Interviewer: The target is an SDR family NAD(P)-dependent oxidoreductase from Pentapetalae, possibly just one domain of it, and the binder is a nanobody.

Target sequence: MKCKIPIKSRHVFITGGSSGIGLALAHQAASEGARVSILARSIDKLEEARNYIQLSTGVDVAVFAADVRDYDAVSKAVEDAGPIDVLVVNQGVFVPGSWRSRD

Starting nanobody: QVQLQESGGGLVEAGGSLRLSCLGSGLTISDYHMGWFRQAPGKEREFVASIPPDGDSTNYADSVKGRFTISRDNAKNTVYLQMSSLKPEDTAVYYCAGVRSRSKIVWGQGTQVTVSS

Predicted complex (target, then binder):
């Protein structure tokens, strides 16, 4: 997989980064030399993801436990993470309540 | 089931050395990224060192660079952590860990290292 935008030394912040596609993106970004932050609800899953990435790539990952639906918590996590070069909003395939759920 | 078993921990004076071993008693380490983490009392578990399956590119936490060396002997199914110039802040439970692509991390039970001043 090729990254068309150089991410080495850039700070990539990924919501939904503790599992699934978000974790795969976090792992790939770390492998390419990016500084990585991940946000998800579960601190246990975040710590497992951090350990997985460190063990497989050697790169540390900052973790932020927050519910993406909690605007104030997410806003604080983004502020605490410091300057961000790339923000990836990685949510499930379902769209919030004013839209049809995926079936 | 115990799949990784650490040994070699103990009490050592500052400036001393210890060698930790991690035996793959319940798995074959040859395809695994292997590593060491540590956890001091009241602190989060932190990364120490890692080594890929082929041994080509080792990684170290900044706090241990130049003092610790990770190595592997796939024929003996064992990973080592040679610790030198030990400091009191290295006191922790040291955990061996391994991961194969897309697998869950396998953790050892930990071995205590205590560095006295």
């Amino acid at each position: 997989m090729k990254c068309k935008i150089p991410i080495k030394s850039r700070h990539v912040f990924i919501t939904g980064g503790s599992s699934g596609i978000g974790l795969a993106l976090a792992h790939q970004a770390a492998s390419e030399g990016a500084r990585v932050s991940i946000l998800a609800r579960s601190i246990d899953k975040l710590e497992e993801a951090r350990n997985y990435i460190q063990l497989s790539t050697g790169v540390d990952v900052a973790v932020f436990a927050a519910d993406v639906r909690d605007y104030d918590a997410v806003s604080k996590a983004v502020e605490d993470a410091g300057p961000i070069d790339v923000l990836v909003v990685n949510q499930g395939v379902f769209v919030p309540g004013s839209w049809r759920s995926r079936d | 089931q115990v799949q990784l078993q650490e040994s070699g921990g103990g009490l050592v004076e500052a400036g001393g050395s210890l060698r930790l071993s991690c035996l793959g008693s319940g798995l074959t380490i040859s395809d695994y990224h292997m590593g060491w983490f540590r956890q001091a009392p009241g602190k989060e578990r932190e990364f120490v060192a890692s080594i890929p399956p082929d041994g080509d590119s080792t990684n170290y936490a900044d706090s241990v660079k130049g003092r610790f060396t990770i190595s592997r002997d796939n024929a003996k199914n064992t990973v080592y952590l040679q610790m030198s110039s030990l400091k009191p802040e290295d006191t922790a439970v040291y955990y061996c860990a391994g991961v194969r692509s897309r697998s869950k991390i396998v953790w050892g039970q930990g071995t205590q290292v205590t560095v006295s001043s």

How does this design sit?

Designer: Mostly against one target helix. The binder's framework residues Phe37, Phe47 and Trp107 cover target Asn51, Gln54 and Leu55. From CDR3, Val99 lies against Tyr52 and Leu55, and Ile105 against Asn51 and Tyr52. His33 of CDR1 meets Ser56, while Ser50 and Asn59 of CDR2 meet Leu55 and Gly58, respectively. Binder Glu44 sits near a like charge, target Glu47.

Numbering is sequential along each chain, with no antibody scheme. Every structure and binding effect here is a model's informed guess, and none is a measurement.

Interviewer: Can the V99Y variant out-bind the baseline, our best design so far?

Designer: No, it is predicted to fall short. Tyrosine keeps valine's contacts with target Tyr52 and Leu55 and adds Asn51. Touching more need not mean fitting better, and the ring may be too bulky here.

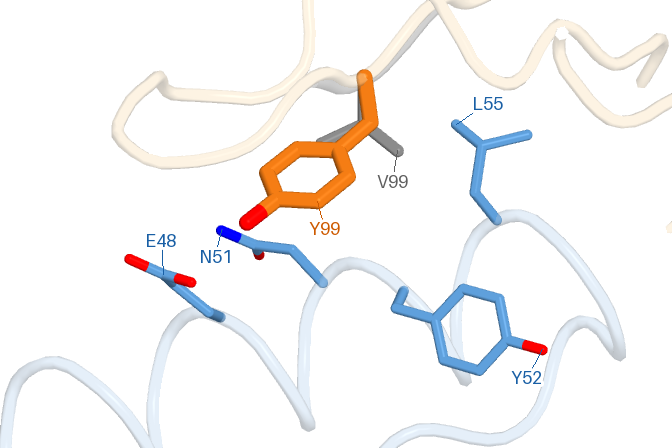
V99Y near target Asn51, Tyr52 and Leu55, with the old binder laid onto the new pose, the old side chain gray, the new one orange and target residues blue. Throughout, dashed lines are the polar contacts of just the one model drawn; the text counts only contacts that most of the models share.

Interviewer: Good or bad for binding: G35D, S50N and S103Q together?

Designer: Very bad, by prediction, with no reliable placement of the binder. In the baseline, Gly35 of CDR1 grazes target Leu55, Ser50 rests on it, and Ser103 of CDR3 grazes Tyr52. Polar groups crowding a hydrophobic leucine could be costly, but the three edits can't be separated.

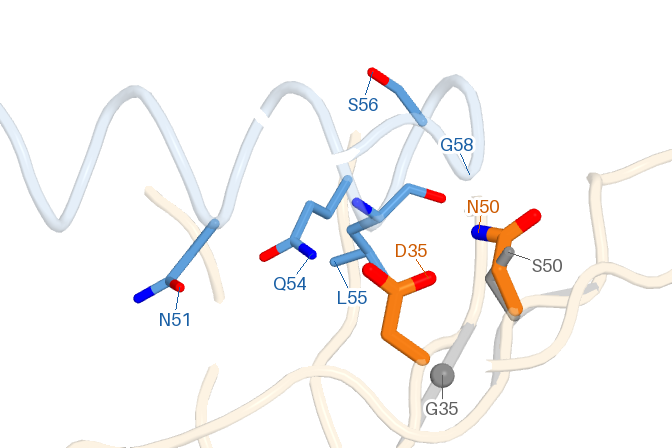
S50N and G35D laid onto the baseline pose, near target Gln54, Leu55 and Ser56.

Interviewer: True or false: N59S would favor binding.

Designer: False; predicted binding is about the same. Serine meets target Gly58 as asparagine does, and binder Ile105 picks up Leu55. The amide seems dispensable.

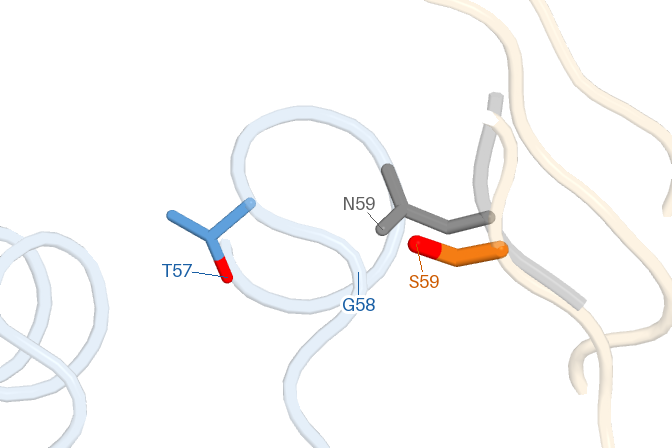
N59S beside target Thr57 and Gly58.

Interviewer: Can a variant with M34I, G98P and V99M beat the baseline?

Designer: No, it is predicted to fall far short, and its pose is uncertain. Met34 of CDR1 and Gly98 of CDR3 only brush target Leu55 in the baseline, while Val99 sits against it and Tyr52. Proline could distort the loop, or methionine could crowd the helix, but neither is isolated.

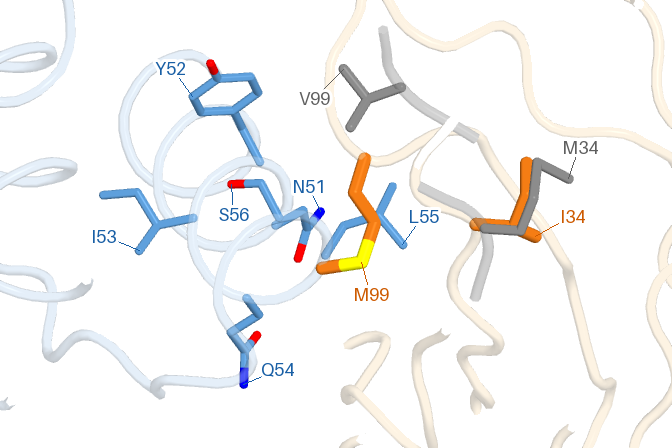
V99M and M34I laid onto the baseline pose, near target Asn51, Tyr52 and Leu55.

Interviewer: Are S50L, G98R and S103Y together good or bad for binding?

Designer: The prediction is very bad, with no dependable pose. Binder Ser50 and Gly98 lie by target Leu55, and Ser103 skims Tyr52. All three become much larger, so crowding is plausible, though I can't say which edit is responsible.

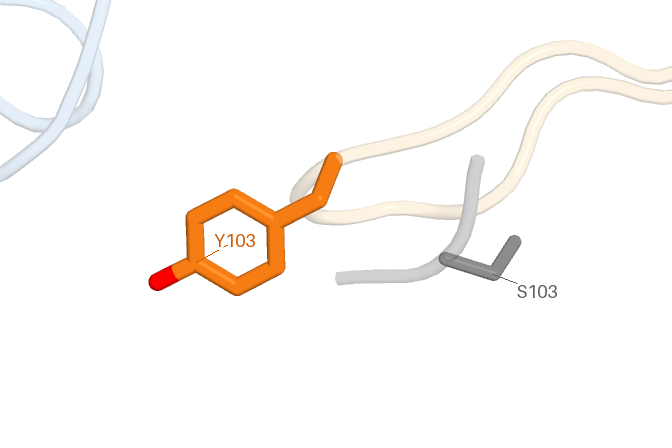
S103Y laid onto the baseline pose, with no target residue close enough to draw.

Interviewer: True or false: V99L would help binding.

Designer: False; it is expected to weaken it. Leucine keeps target Tyr52 and Leu55 and adds Asn51, but the binder shifts. Its Phe37 loses Asn51, Phe47 trades Gln54 for Thr57, and Asn59 leaves Gly58, while Ser50 gains contact with Ser56 and a hydrogen bond to its backbone. Together with V99Y, this suggests little spare room at 99.

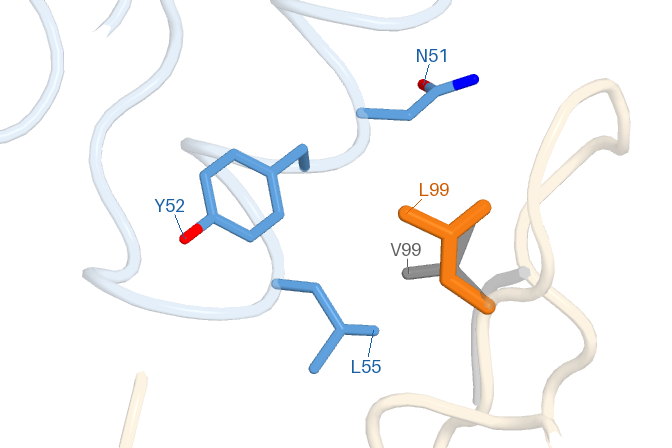
V99L near target Asn51, Tyr52 and Leu55, with the old binder laid onto the new pose.

Interviewer: Can the R102G variant out-bind the baseline?

Designer: No, the prediction is roughly a tie. This CDR3 position only grazes target Tyr52 with either residue, and binder Ile105 adds Leu55. The arginine apparently contributes little.

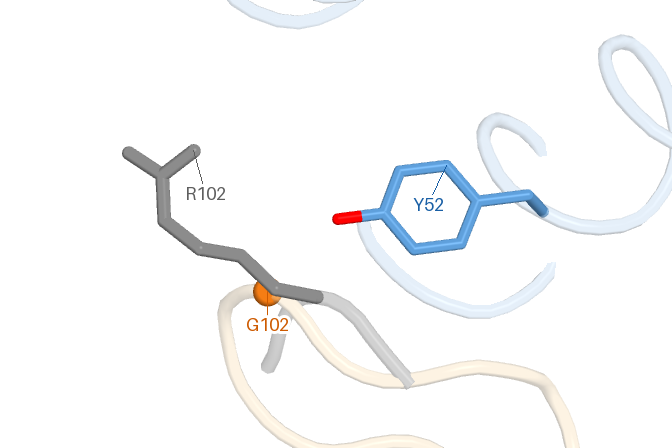
R102G beside target Tyr52.

Interviewer: Good or bad for binding: G35A?

Designer: Very bad, in the model. Glycine hardly touches target Leu55, whereas alanine presses against it, and binder Ser50 loses its own contact with that leucine. I infer that Gly35 leaves room for Leu55, and even one methyl group intrudes.

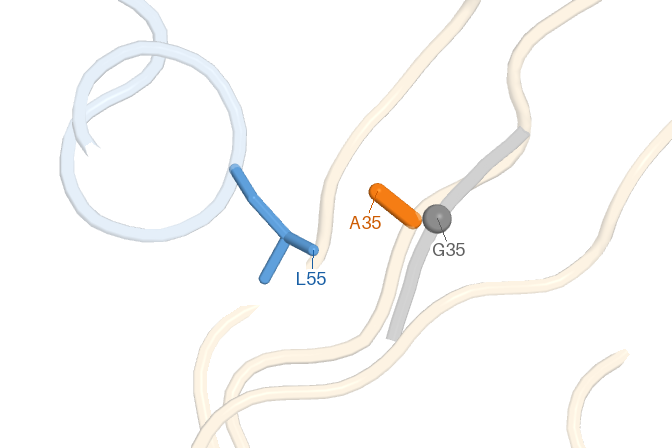
G35A beside target Leu55.

Interviewer: True or false: S50A would favor binding.

Designer: False; computed binding is essentially unaffected. Alanine rests on target Leu55 just as serine does, so the hydroxyl seems to add little.

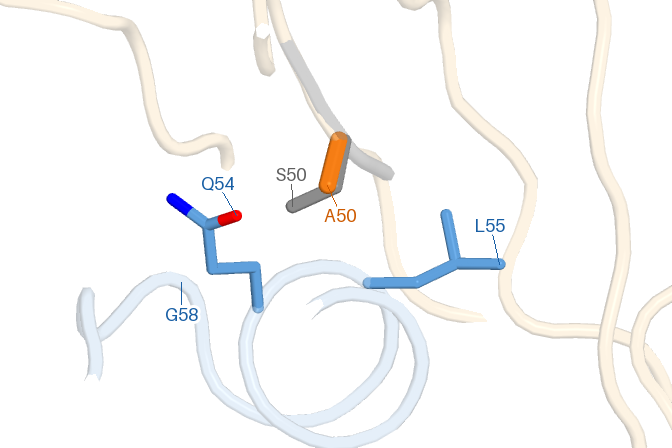
S50A near target Gln54, Leu55 and Gly58.

Interviewer: Can S50A, N59D and R102Y together outdo the baseline?

Designer: No, they are predicted to fall short. Binder Ala50 and Asp59 keep target Leu55 and Gly58, respectively. Tyr102 reaches Ala24, and its backbone hydrogen-bonds to Tyr52. These contacts don't explain the loss. S50A is neutral alone, which casts suspicion on the other edits or on the combination.

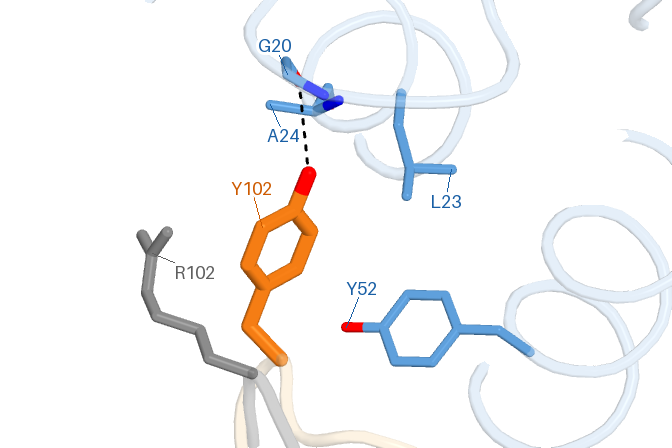
R102Y near target Gly20, Leu23, Ala24 and Tyr52.

Interviewer: Good or bad for binding: S50T, N59D and S103I?

Designer: Very bad, as modelled. Binder Thr50 stays against target Leu55 and adds a hydrogen bond to its backbone, Asp59 stays on Gly58, and Ile103 has no lasting contact where serine grazes Tyr52. The cause is unclear. N59D appears in two losing variants, but never alone.

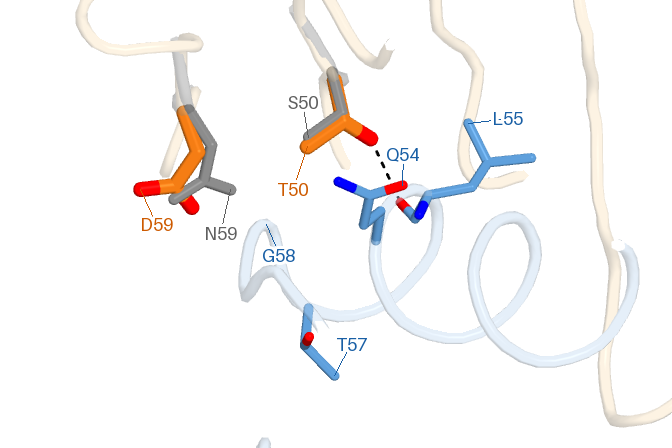
S50T and N59D near target Gln54, Leu55, Thr57 and Gly58.

Interviewer: True or false: G98M would strengthen binding.

Designer: False; it is predicted to disfavor it. Methionine, like glycine, only skims target Leu55, though binder Ile105 gains that contact. The added bulk finds no real partner and may disturb the base of CDR3.

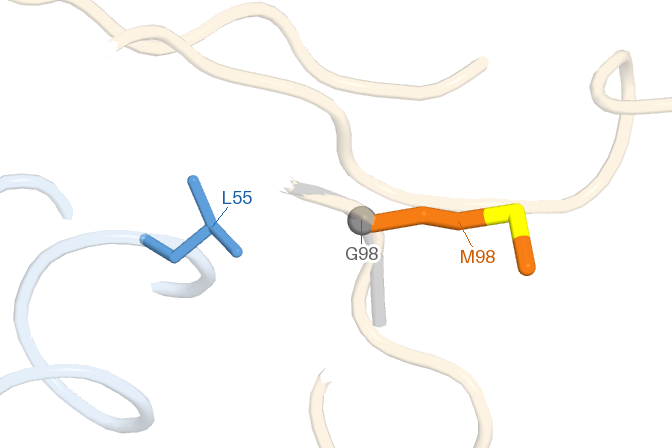
G98M beside target Leu55.

Interviewer: Can the I105Y variant out-bind the baseline?

Designer: No, it is predicted to be far weaker. Tyrosine keeps target Asn51 and Tyr52, adds Leu55 and hydrogen-bonds to the Tyr52 backbone, while binder Arg102 settles against Tyr52. Those gains don't account for the drop. Perhaps the ring fits only with strain.

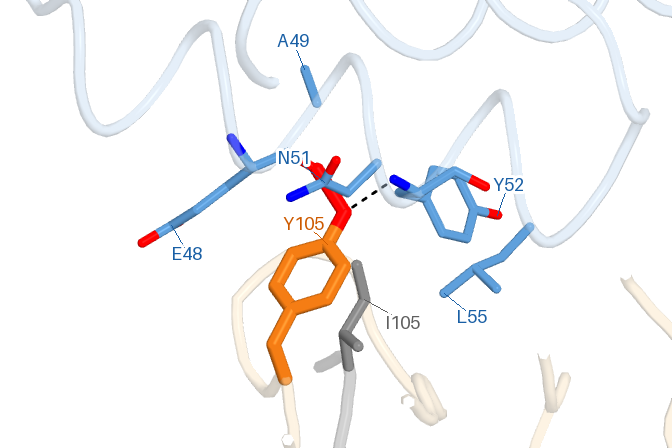
I105Y near target Glu48, Asn51, Tyr52 and Leu55.

Interviewer: Good or bad for binding: V99T, R102F and K104H, all in CDR3?

Designer: Good, by prediction, and all three enter the baseline. Thr99, about valine's size, keeps target Tyr52 and Leu55. Where arginine only grazes Tyr52, Phe102 lies against Leu23, Ala24 and Tyr52, a hydrophobic patch suited to a nonpolar ring. His104 brushes Tyr52, whereas lysine brushes Glu48. The phenylalanine is a tempting explanation, but this variant can't divide the credit.

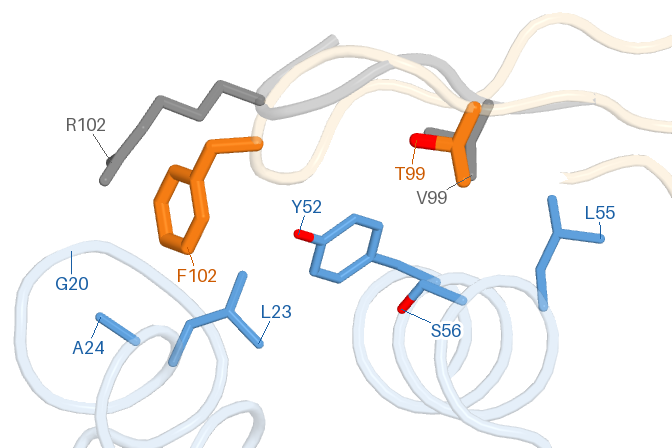
V99T and R102F near target Leu23, Ala24, Tyr52 and Leu55.

Interviewer: True or false: relative to that new baseline, S50R would favor binding.

Designer: True, in the prediction, so it carries forward. Serine only rests on target Leu55. Arginine lies along Leu55, Thr57 and Gly58 and hydrogen-bonds to the backbone of Leu55 and Ser56, while binder Thr99 gains contact with Ser56. The helix ends here, where backbone carbonyls tend to be exposed, so a long, positively charged donor probably caps it well.

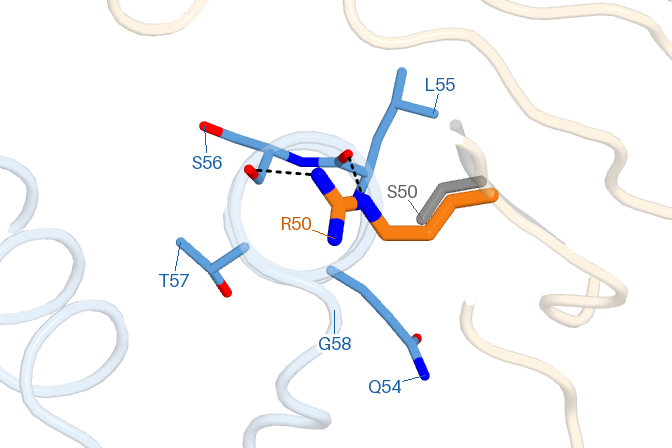
S50R near target Leu55, Ser56, Thr57 and Gly58.

Interviewer: Can the F102G variant beat the baseline?

Designer: No, it is predicted to fall far short, with no trustworthy pose. Glycine removes the ring that covers target Leu23, Ala24 and Tyr52. It is a harmless substitute for arginine in the starting design, but this baseline appears to depend on the phenylalanine.

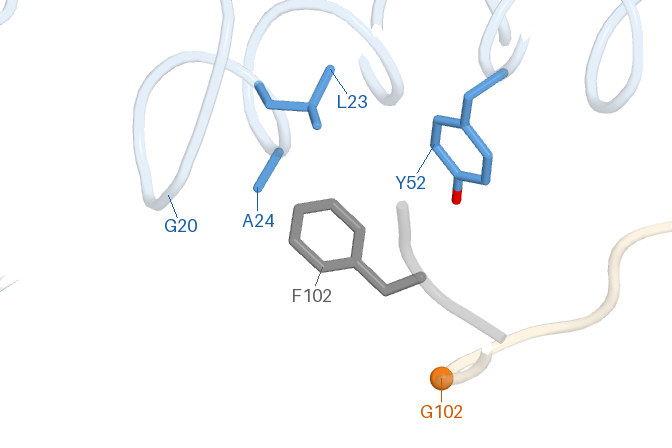
F102G laid onto the baseline pose, near target Leu23, Ala24 and Tyr52.

Interviewer: Good or bad for binding: F102H?

Designer: Bad, as computed. Histidine loses target Leu23 and Ala24 and only just reaches Tyr52. A smaller, more polar ring seems a poor match for that patch.

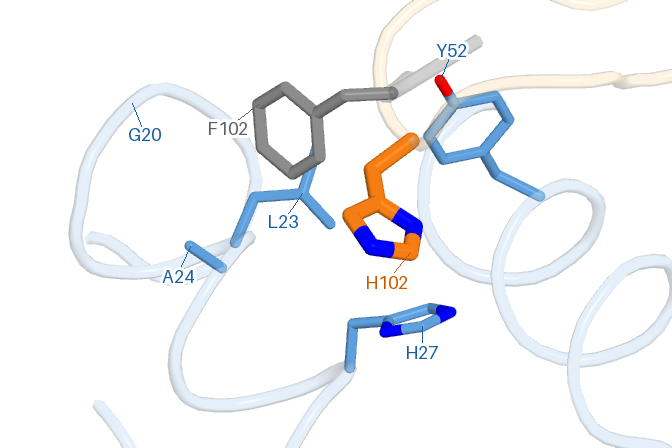
F102H near target Leu23, Ala24, His27 and Tyr52.

Interviewer: Which design comes out best overall?

Designer: The one carrying S50R, V99T, R102F and K104H. Its interface is confidently modelled, and it is predicted to bind far better than the start.

Final nanobody: QVQLQESGGGLVEAGGSLRLSCLGSGLTISDYHMGWFRQAPGKEREFVARIPPDGDSTNYADSVKGRFTISRDNAKNTVYLQMSSLKPEDTAVYYCAGTRSFSHIVWGQGTQVTVSS

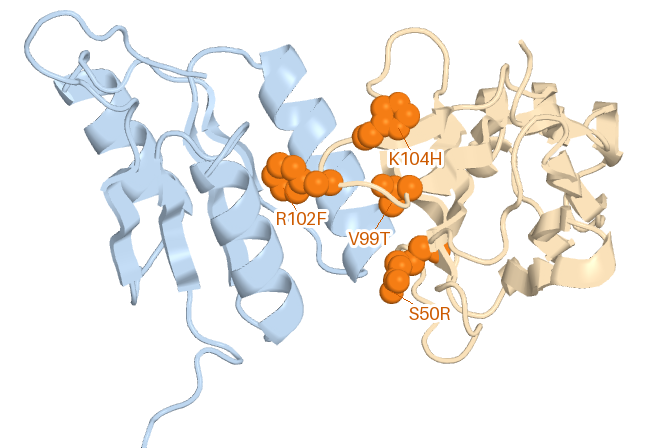
The final complex, with the target pale blue, the binder pale orange and side chains that differ from the start as orange spheres.

Interviewer: What does this target want from a binder?

Designer: The predictions favor a close fit along the target helix from Asn51 to Ser56, with a hold on either side. One is binder Arg50, donating hydrogen bonds to the backbone at the helix end. The other is a nonpolar ring, binder Phe102, on target Leu23, Ala24 and Tyr52.

Between them, the predictions favor a compact threonine or valine at binder position 99, isoleucine over tyrosine at 105, and glycine at 35 and 98, next to target Leu55. Position 59 tolerates asparagine or serine. Binder His33, which hydrogen-bonds to the target's Ser56 backbone in the final design, supports the interface along with Phe37, Phe47 and Trp107. None of those four is varied, and neither is binder Glu44, still close to target Glu47.

The edits to avoid are those adding bulk at 35, 98, 99 or 105, and those trading Phe102 for something smaller or more polar. Extra contacts alone are a poor guide, since several variants gain them and are still predicted to bind less well.